Student: The target is the yippee-like protein from Saccharomycetales: MGLRYSVNLENVDVHTAPLLESSHSYRSHGRFSKPETAVTYACQYCLTHLTVSGMVLSDQYRGKTGDAFLVHNVVNVINGKKEFRQMTTGAYTVCDILCHQCHSVVGWKYLKSNEKDMKFKEGKYILEVNTICSLD

The starting design is an 87-residue minibinder: EEEEVELPRHVIKIGGKVKKLPRKKIKRKKGQLLLVLFEYKVNGEKGEDTYEAKNGSEILEKILMFYTENEDKDIEIHITVRPADEQ

Structure prediction before any mutation:
Amino acid sequence: MGLRYSVNLENVDVHTAPLLESSHSYRSHGRFSKPETAVTYACQYCLTHLTVSGMVLSDQYRGKTGDAFLVHNVVNVINGKKEFRQMTTGAYTVCDILCHQCHSVVGWKYLKSNEKDMKFKEGKYILEVNTICSLD
Amino acid sequence: EEEEVELPRHVIKIGGKVKKLPRKKIKRKKGQLLLVLFEYKVNGEKGEDTYEAKNGSEILEKILMFYTENEDKDIEIHITVRPADEQ
């Protein structure tokens, strides 16, 4: 037998849309091309695994520190306090997401969008590109 | 030649005392696939899947997809990984 281990994925506030199929990666118009081989994105400070390239919905977002990914789901994060944020695209209820190991802020989760056209963001995450690194 | 492949590292429990998962690596021949036994429970119902993965990132991708598909459910996952014998 090979190496065996157990995984427990209990996140504090886990509500996400159904998983997107790989054929629905939304790359059809060339703005974003996902890597053909899966790549892990990790906290740059402690290398805790946060998500994979298959969960990235868009690389056209901006966060607080620069470029950001809109991602479908993440692991190994702590949800921070709920807060209200006014952004150029509308008003949102969000919480910061922190790396579970080192507690660095790595982005936020959209909890509620007050604008009809922005409801698709609910349950999705922003990852700050400057706080993560790619592995393999 | 052989290489080490790092497997997904996850926090075992969130919301209570947090245990840092140890780093887990396996050795394989370069280019060798990983045979993965993915055992699970969803709301107490057992299931399993066996598949081949190129690397640890593909294993993590499976974990994330499963977690996403089973949101709001009680989930247990047990993973056994070894190099695939036939290549």
């Amino acid at each position: 037998m090979g190496l065996r281990y157990s995984v427990n994925l209990e996140n504090v506030d886990v509500h996400t849309a159904p998983l997107l199929e790989s054929s629905h990666s939304y790359r059809s118009h060339g703005r974003f091309s996902k890597p053909e081989t899966a790549v892990t994105y990790a906290c740059q400070y402690c290398l805790t695994h946060l998500t994979v390239s298959g969960m990235v919905l868009s690389d056209q977002y901006r966060g607080k520190t620069g470029d950001a990914f809109l991602v479908h789901n993440v692991v190994n994060v702590i949800n921070g306090k709920k807060e209200f944020r006014q952004m150029t695209t509308g008003a949102y209820t969000v919480c910061d997401i922190l790396c579970h190991q080192c507690h660095s802020v790595v982005g936020w989760k959209y909890l509620k969008s007050n604008e009809k056209d922005m409801k698709f963001k609910e349950g999705k995450y922003i990852l700050e590109v400057n706080t993560i690194c790619s592995l393999d | 030649e052989e290489e080490e492949v790092e497997l997904p590292r996850h926090v075992i429990k969130i919301g209570g005392k947090v245990k840092k998962l140890p780093r887990k690596k396996i050795k394989r021949k370069k280019g060798q696939l990983l045979l993965v036994l993915f055992e699970y429970k969803v709301n107490g119902e057992k299931g399993e899947d066996t598949y081949e993965a190129k690397n640890g990132s593909e294993i993590l991708e499976k974990i994330l997809m499963f977690y996403t598909e089973n949101e709001d459910k009680d989930i247990e996952i047990h993973i056994t990984v070894r190099p695939a014998d036939e290549q």

How do they sit together?

Tutor: The structures and binding effects here all come from computation, not measurement. The binder's fifth strand pairs, backbone to backbone, with target Leu3, Tyr5 and Val7. Its helix lays Leu64 against target Val52, Met55 and Val75, while Ser57 hydrogen-bonds to target Thr40. A long binder loop reaches target Asn76 and His100.

Student: What is the expected effect of the binder mutations Arg9Gln+Ile14Tyr?

Tutor: They are expected to enhance binding greatly. Position 9, in the long loop, trades a backbone hydrogen bond to target Asn76 for packing and a hydrogen bond at target His49. Tyr14 reaches target Ile78, where isoleucine has no steady partner. The binder also shifts, bringing its Glu6 to His49 and its Met65 to target Met55. Neither mutation can take sole credit, and both enter the baseline, our best design so far.

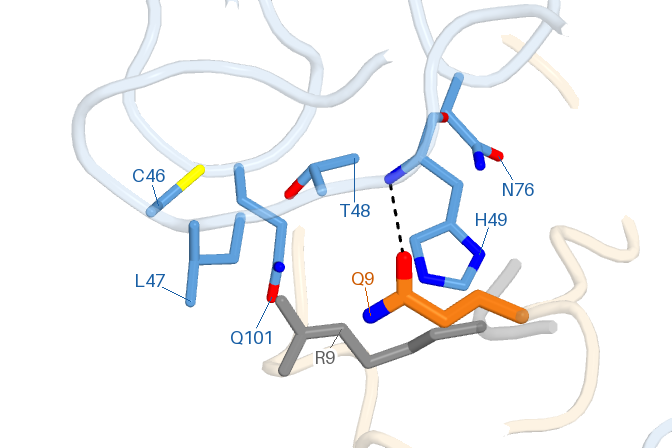
Arg9Gln near target His49 and Asn76, with the old side chain gray, the new one orange and target residues blue. Here and below, any dashes link polar atoms that lie close in one sampled model; a bond that most other predictions lack is treated as absent in the text.

Student: Would the Glu6Leu+Ser57Gly candidate outcompete that baseline?

Tutor: No, it is predicted to lose badly. Leu6, in the first strand, still touches target His49 but cannot hydrogen-bond through its side chain. In the helix, glycine gives up serine's bonds to target Thr40 and most of its packing. Either loss could be responsible.

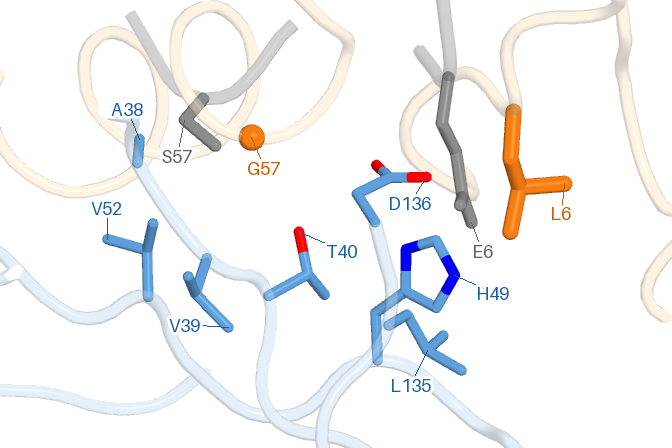
Ser57Gly and Glu6Leu with target Ala38, Thr40 and His49.

Student: Suppose someone swaps in Glu4Asp. Is that an upgrade?

Tutor: No, the prediction is more of a wash. Neither acid makes steady target contact from this first-strand position, so shortening it probably matters little. The baseline stays.

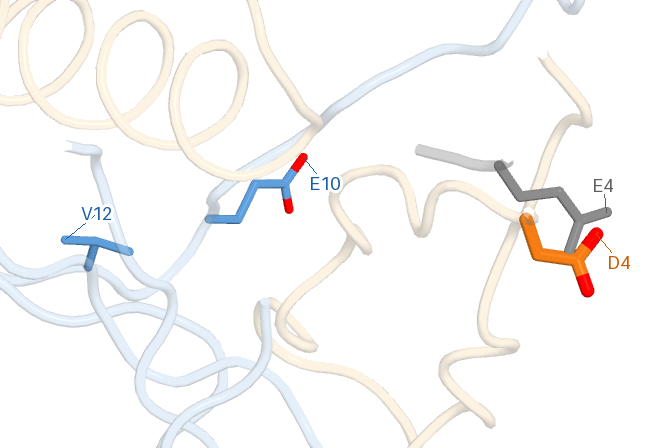
Glu4Asp with target Glu10 and Val12.

Student: What should Ile12Val+Arg23Glu+Glu61Met+Leu64Phe do to binding?

Tutor: They are expected to diminish it sharply. Loop position 12 has no steady contact either way, while Glu23 loses arginine's packing against target Leu47. In the helix, Met61 adds target Gly54 and Phe64 keeps most of leucine's partners, but neighbouring Leu60 and Met65 lose contacts. The bulky ring may unseat the helix, though four mutations blur the cause.

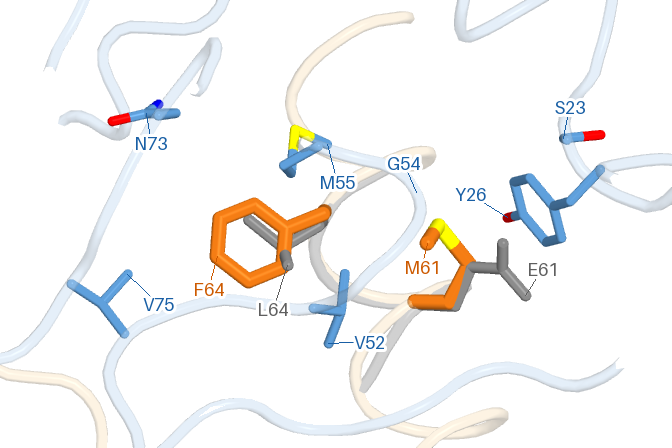
Leu64Phe and Glu61Met near target Val52, Gly54 and Met55, with the old binder laid onto the new pose.

Student: Would Tyr14Ile+Tyr67Ile beat the baseline?

Tutor: Plausibly not; they look evenly matched in the prediction. Ile14 gives up target Ile78, while Ile67 in the helix finds target Tyr5, where tyrosine has no steady contact in this baseline. Those changes may cancel, or both may be minor. We keep the tyrosines.

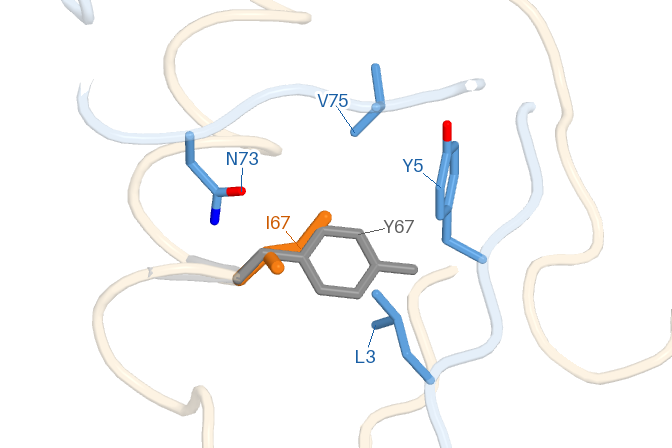
Tyr67Ile near target Leu3 and Tyr5, with the old binder laid onto the new pose.

Student: Is swapping in Leu64Ala an upgrade?

Tutor: No, a predicted downgrade. Leucine spans a largely hydrophobic target patch that includes Thr51, Val52, Met55 and Val75, whereas alanine reaches only Met55. Since this mutation comes alone, it is good evidence that filling the patch matters.

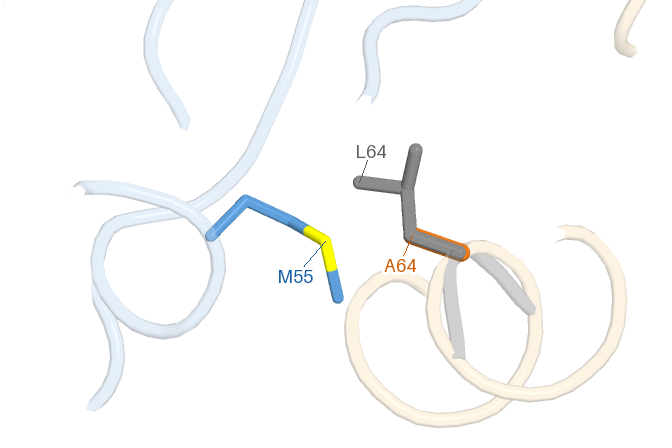
Leu64Ala beside target Met55, with the old binder laid onto the new pose.

Student: What is the expected effect of Lys24Tyr?

Tutor: It is expected to enhance binding. In the baseline, this loop lysine only grazes target Tyr5. Tyrosine rests against both Leu3 and Tyr5 of the target, and its broad ring probably covers those side chains better than a flexible, charged lysine does. Tyr24 joins the baseline.

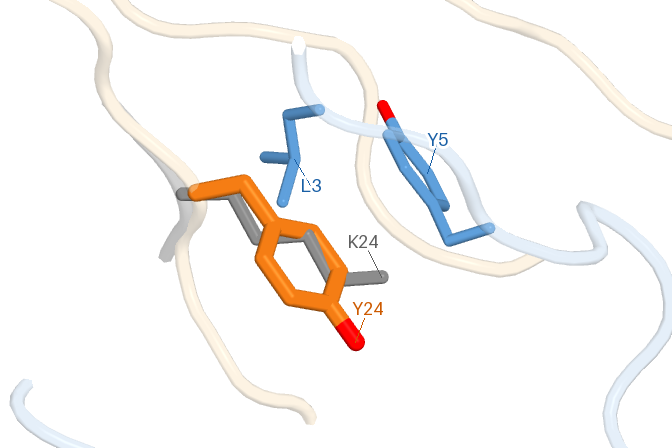
Lys24Tyr with target Leu3 and Tyr5, the old binder laid onto the new pose.

Student: Would Glu6Asp+Gln9Glu outcompete the updated baseline?

Tutor: No, it is predicted to lose by a wide margin. Asp6 keeps the charge but loses target His49, perhaps because it is one carbon too short. Glu9 still touches His49, but loses a hydrogen bond from its own backbone and adds a negative charge. Small chemical changes seem costly here, though the two cannot be separated.

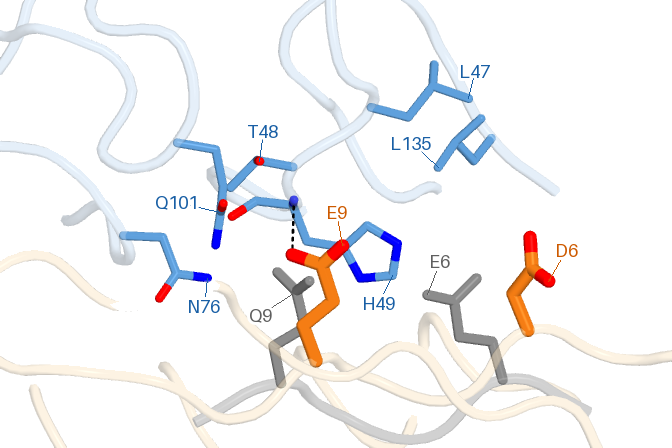
Gln9Glu and Glu6Asp near target Leu47, Thr48 and His49.

Student: Suppose we put in Tyr67Trp. Does binding improve?

Tutor: No, it is modelled as a downgrade. In the current baseline, Tyr67 hydrogen-bonds to target Asn8; tryptophan leans on target Val75 instead. The lost bond or the larger ring may be the cost. The earlier candidate with isoleucine holds level, but against a baseline lacking that bond.

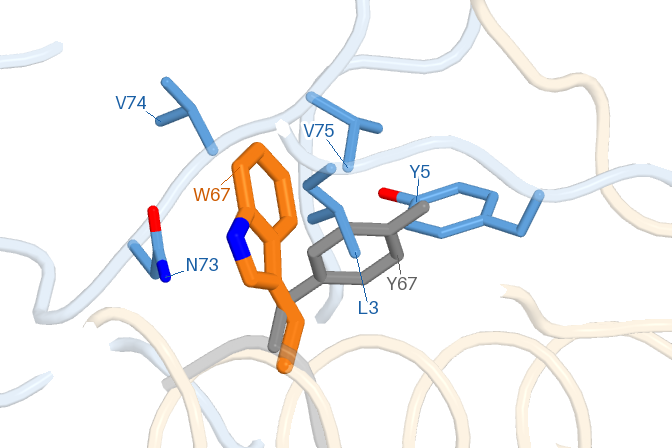
Tyr67Trp near target Tyr5 and Val75, with the old binder laid onto the new pose.

Student: What do you expect from Glu6Pro+Leu64Arg?

Tutor: Predicted binding falls steeply. The model cannot place this candidate on the target with confidence, so there are no new contacts to read. Chemically, proline cannot supply glutamate's hydrogen bond to target His49 and may distort the strand, while arginine would bring charge to the hydrophobic patch around target Val52.

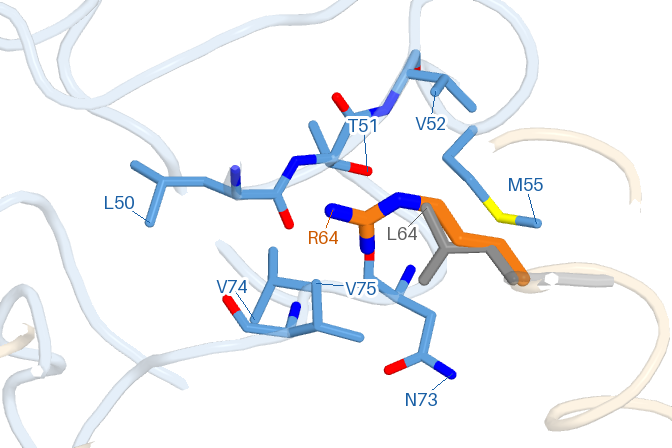
Leu64Arg near target Val52, Met55 and Val75, with the variant laid onto the earlier design's pose.

Student: Would Met65Val+Val81Thr win against the baseline?

Tutor: Plausibly not; the prediction has them about even. The shorter Val65 in the helix only brushes target Met55, suggesting methionine's contact is dispensable. Thr81 keeps the strand pairing with target Leu3, which uses backbone atoms that both residues share. The baseline is unchanged.

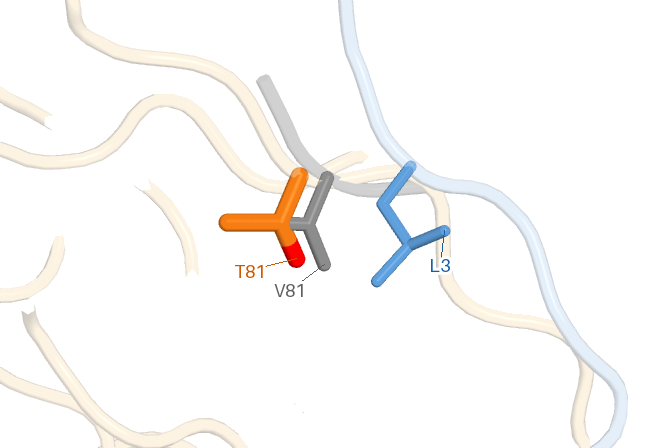
Val81Thr beside target Leu3.

Student: Would swapping in Lys13Asp+Leu21Ile+Tyr51Phe+Ile75Glu be an upgrade?

Tutor: No, a computed downgrade. In the loop, Asp13 loses lysine's faint contacts, and Ile21 keeps target Gln101 but lets go of target Asn76. Strand position 51 has no steady contact either way, and Glu75, in the fifth strand, loses a backbone hydrogen bond to target Asn8. Loop contacts also rearrange around binder Val11 and Ile12, so no single culprit emerges.

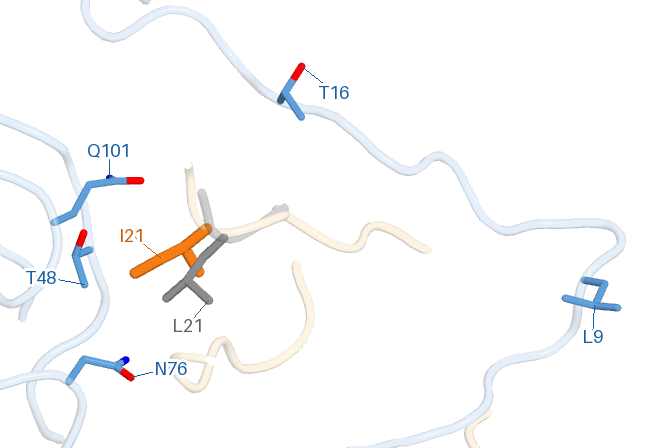
Leu21Ile near target Asn76 and Gln101.

Student: What is the expected effect of Lys17Thr?

Tutor: Essentially no effect on binding is expected. This loop lysine has no steady partner, and threonine merely skims target His100, so there seems little to gain or lose. Lys17 stays.

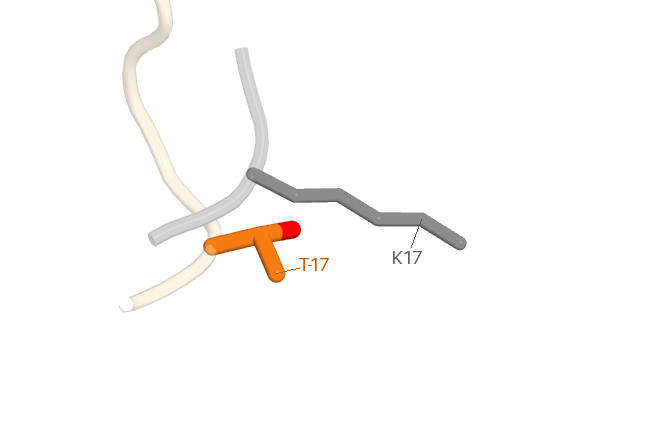
Lys17Thr, with no target residue close enough to be drawn.

Student: Would Ile77Val+Ile79Phe+Thr80Asp+Arg82Phe outcompete the baseline?

Tutor: No, it would plausibly lose, going by the prediction. All four lie in the fifth strand. Positions 77 and 79 lose their backbone pairing and packing with target Val7 and Tyr5. Asp80 leaves target Arg4 despite their opposite charges, and Phe82 loses a faint contact with the target's N-terminus. The isoleucines, whose branched side chains favor strands, may help hold this pairing together.

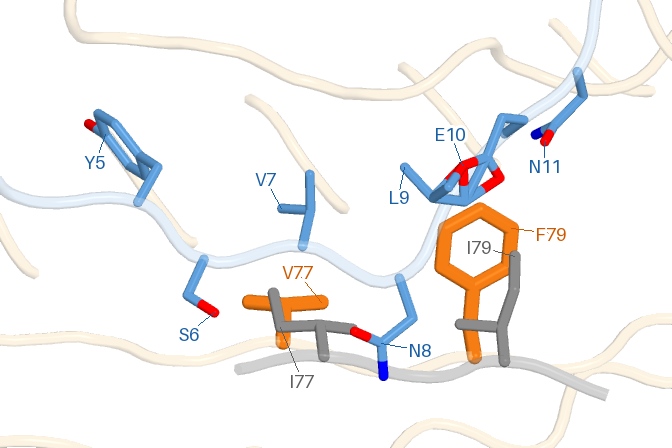
Ile79Phe and Ile77Val along target Tyr5 through Asn11.

Student: Suppose someone swaps in Val11Ile+Gly16Leu+His78Tyr+Thr80Ser. Is that an upgrade?

Tutor: Yes, a predicted upgrade. Ile11 preserves valine's backbone pairing with target Val7 and Leu9 and its packing against target Val7 and Val75. Where glycine hardly meets the target, Leu16 lies against Leu9, Glu10 and Asn11, with a backbone hydrogen bond to His100. In the fifth strand, Tyr78 keeps its packing but loses a hydrogen bond to target Ser6, and Ser80 still touches target Arg4. The added surface of Leu16 is a tempting explanation, but nothing isolates it. All four carry forward.

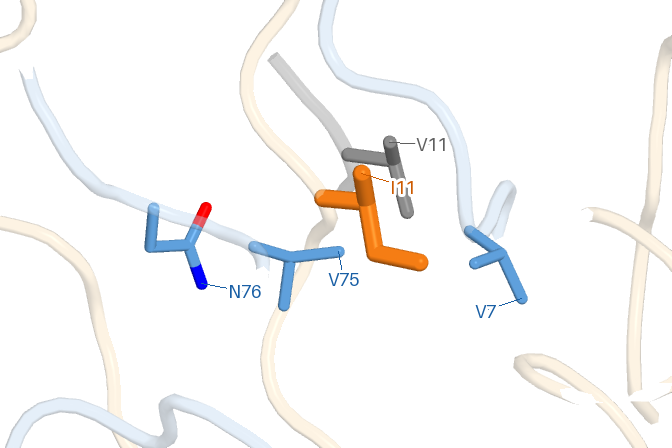
Val11Ile with target Val7, Val75 and Asn76.

Student: What should Glu6Tyr+Arg23Ile+Glu58Trp+Ile79Tyr do to binding?

Tutor: They are expected to diminish it greatly. Tyr6 leaves target His49 for Leu135, Ile23 scarcely reaches target Leu47, and Tyr79 loses the backbone pairing with target Tyr5. Trp58 in the helix gains packing against target Lys34 and Ala38, but that apparently cannot make up for the lost contacts.

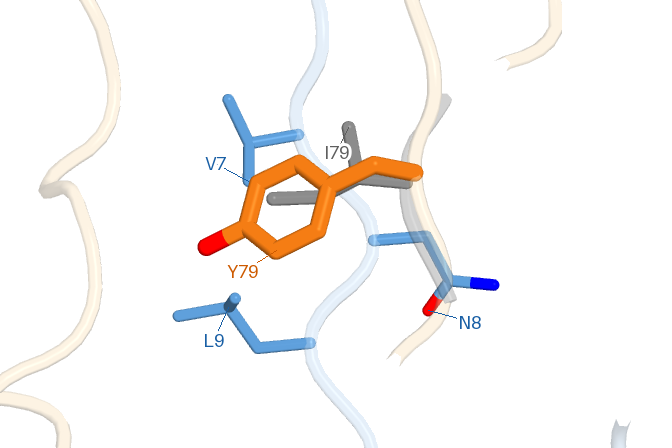
Ile79Tyr near target Val7, Asn8 and Leu9, with the old binder laid onto the new pose.

Student: So which design comes out best?

Tutor: The one carrying Arg9Gln+Val11Ile+Ile14Tyr+Gly16Leu+Lys24Tyr+His78Tyr+Thr80Ser, which is predicted to bind far better than the start, with a confidently modelled interface.

Its sequence is: EEEEVELPQHIIKYGLKVKKLPRYKIKRKKGQLLLVLFEYKVNGEKGEDTYEAKNGSEILEKILMFYTENEDKDIEIYISVRPADEQ

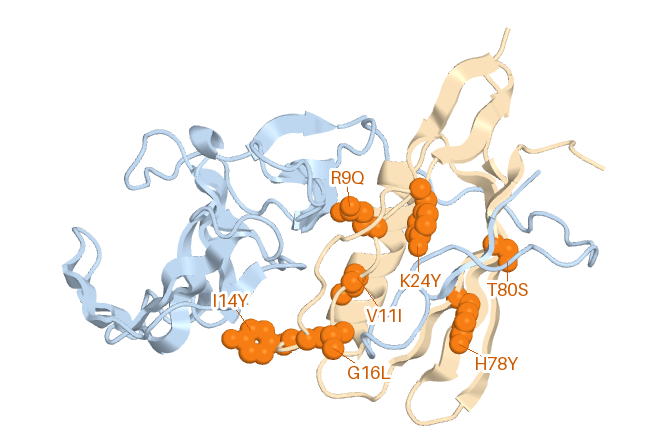
The whole final complex, with the target pale blue, the binder pale orange and side chains that differ from the start as orange spheres.

Student: What does this target want from a binder?

Tutor: The predictions favor backbone pairing along the target's N-terminal stretch, from binder Ile77, Ile79 and position 81 and from the loop around Ile11. They favor leucine at binder position 64 for the patch around target Val52 and Met55, and an aromatic ring at 24 over target Leu3 and Tyr5. Those two preferences rest on single mutations, as does tyrosine over tryptophan at 67.

Combined mutations suggest, less firmly, keeping binder Glu6 and Gln9 as polar partners for target His49, Ser57 as a hydroxyl for target Thr40, the long Arg23 against target Leu47, and hydrophobic Leu16 against target Leu9. Binder positions 4, 17, 65 and 81 tolerate the substitutions tried.

The predictions argue against shrinking Leu64 and, with the blame shared among accompanying mutations, against bulk or charge there, aromatic rings at 79, and replacing Glu6.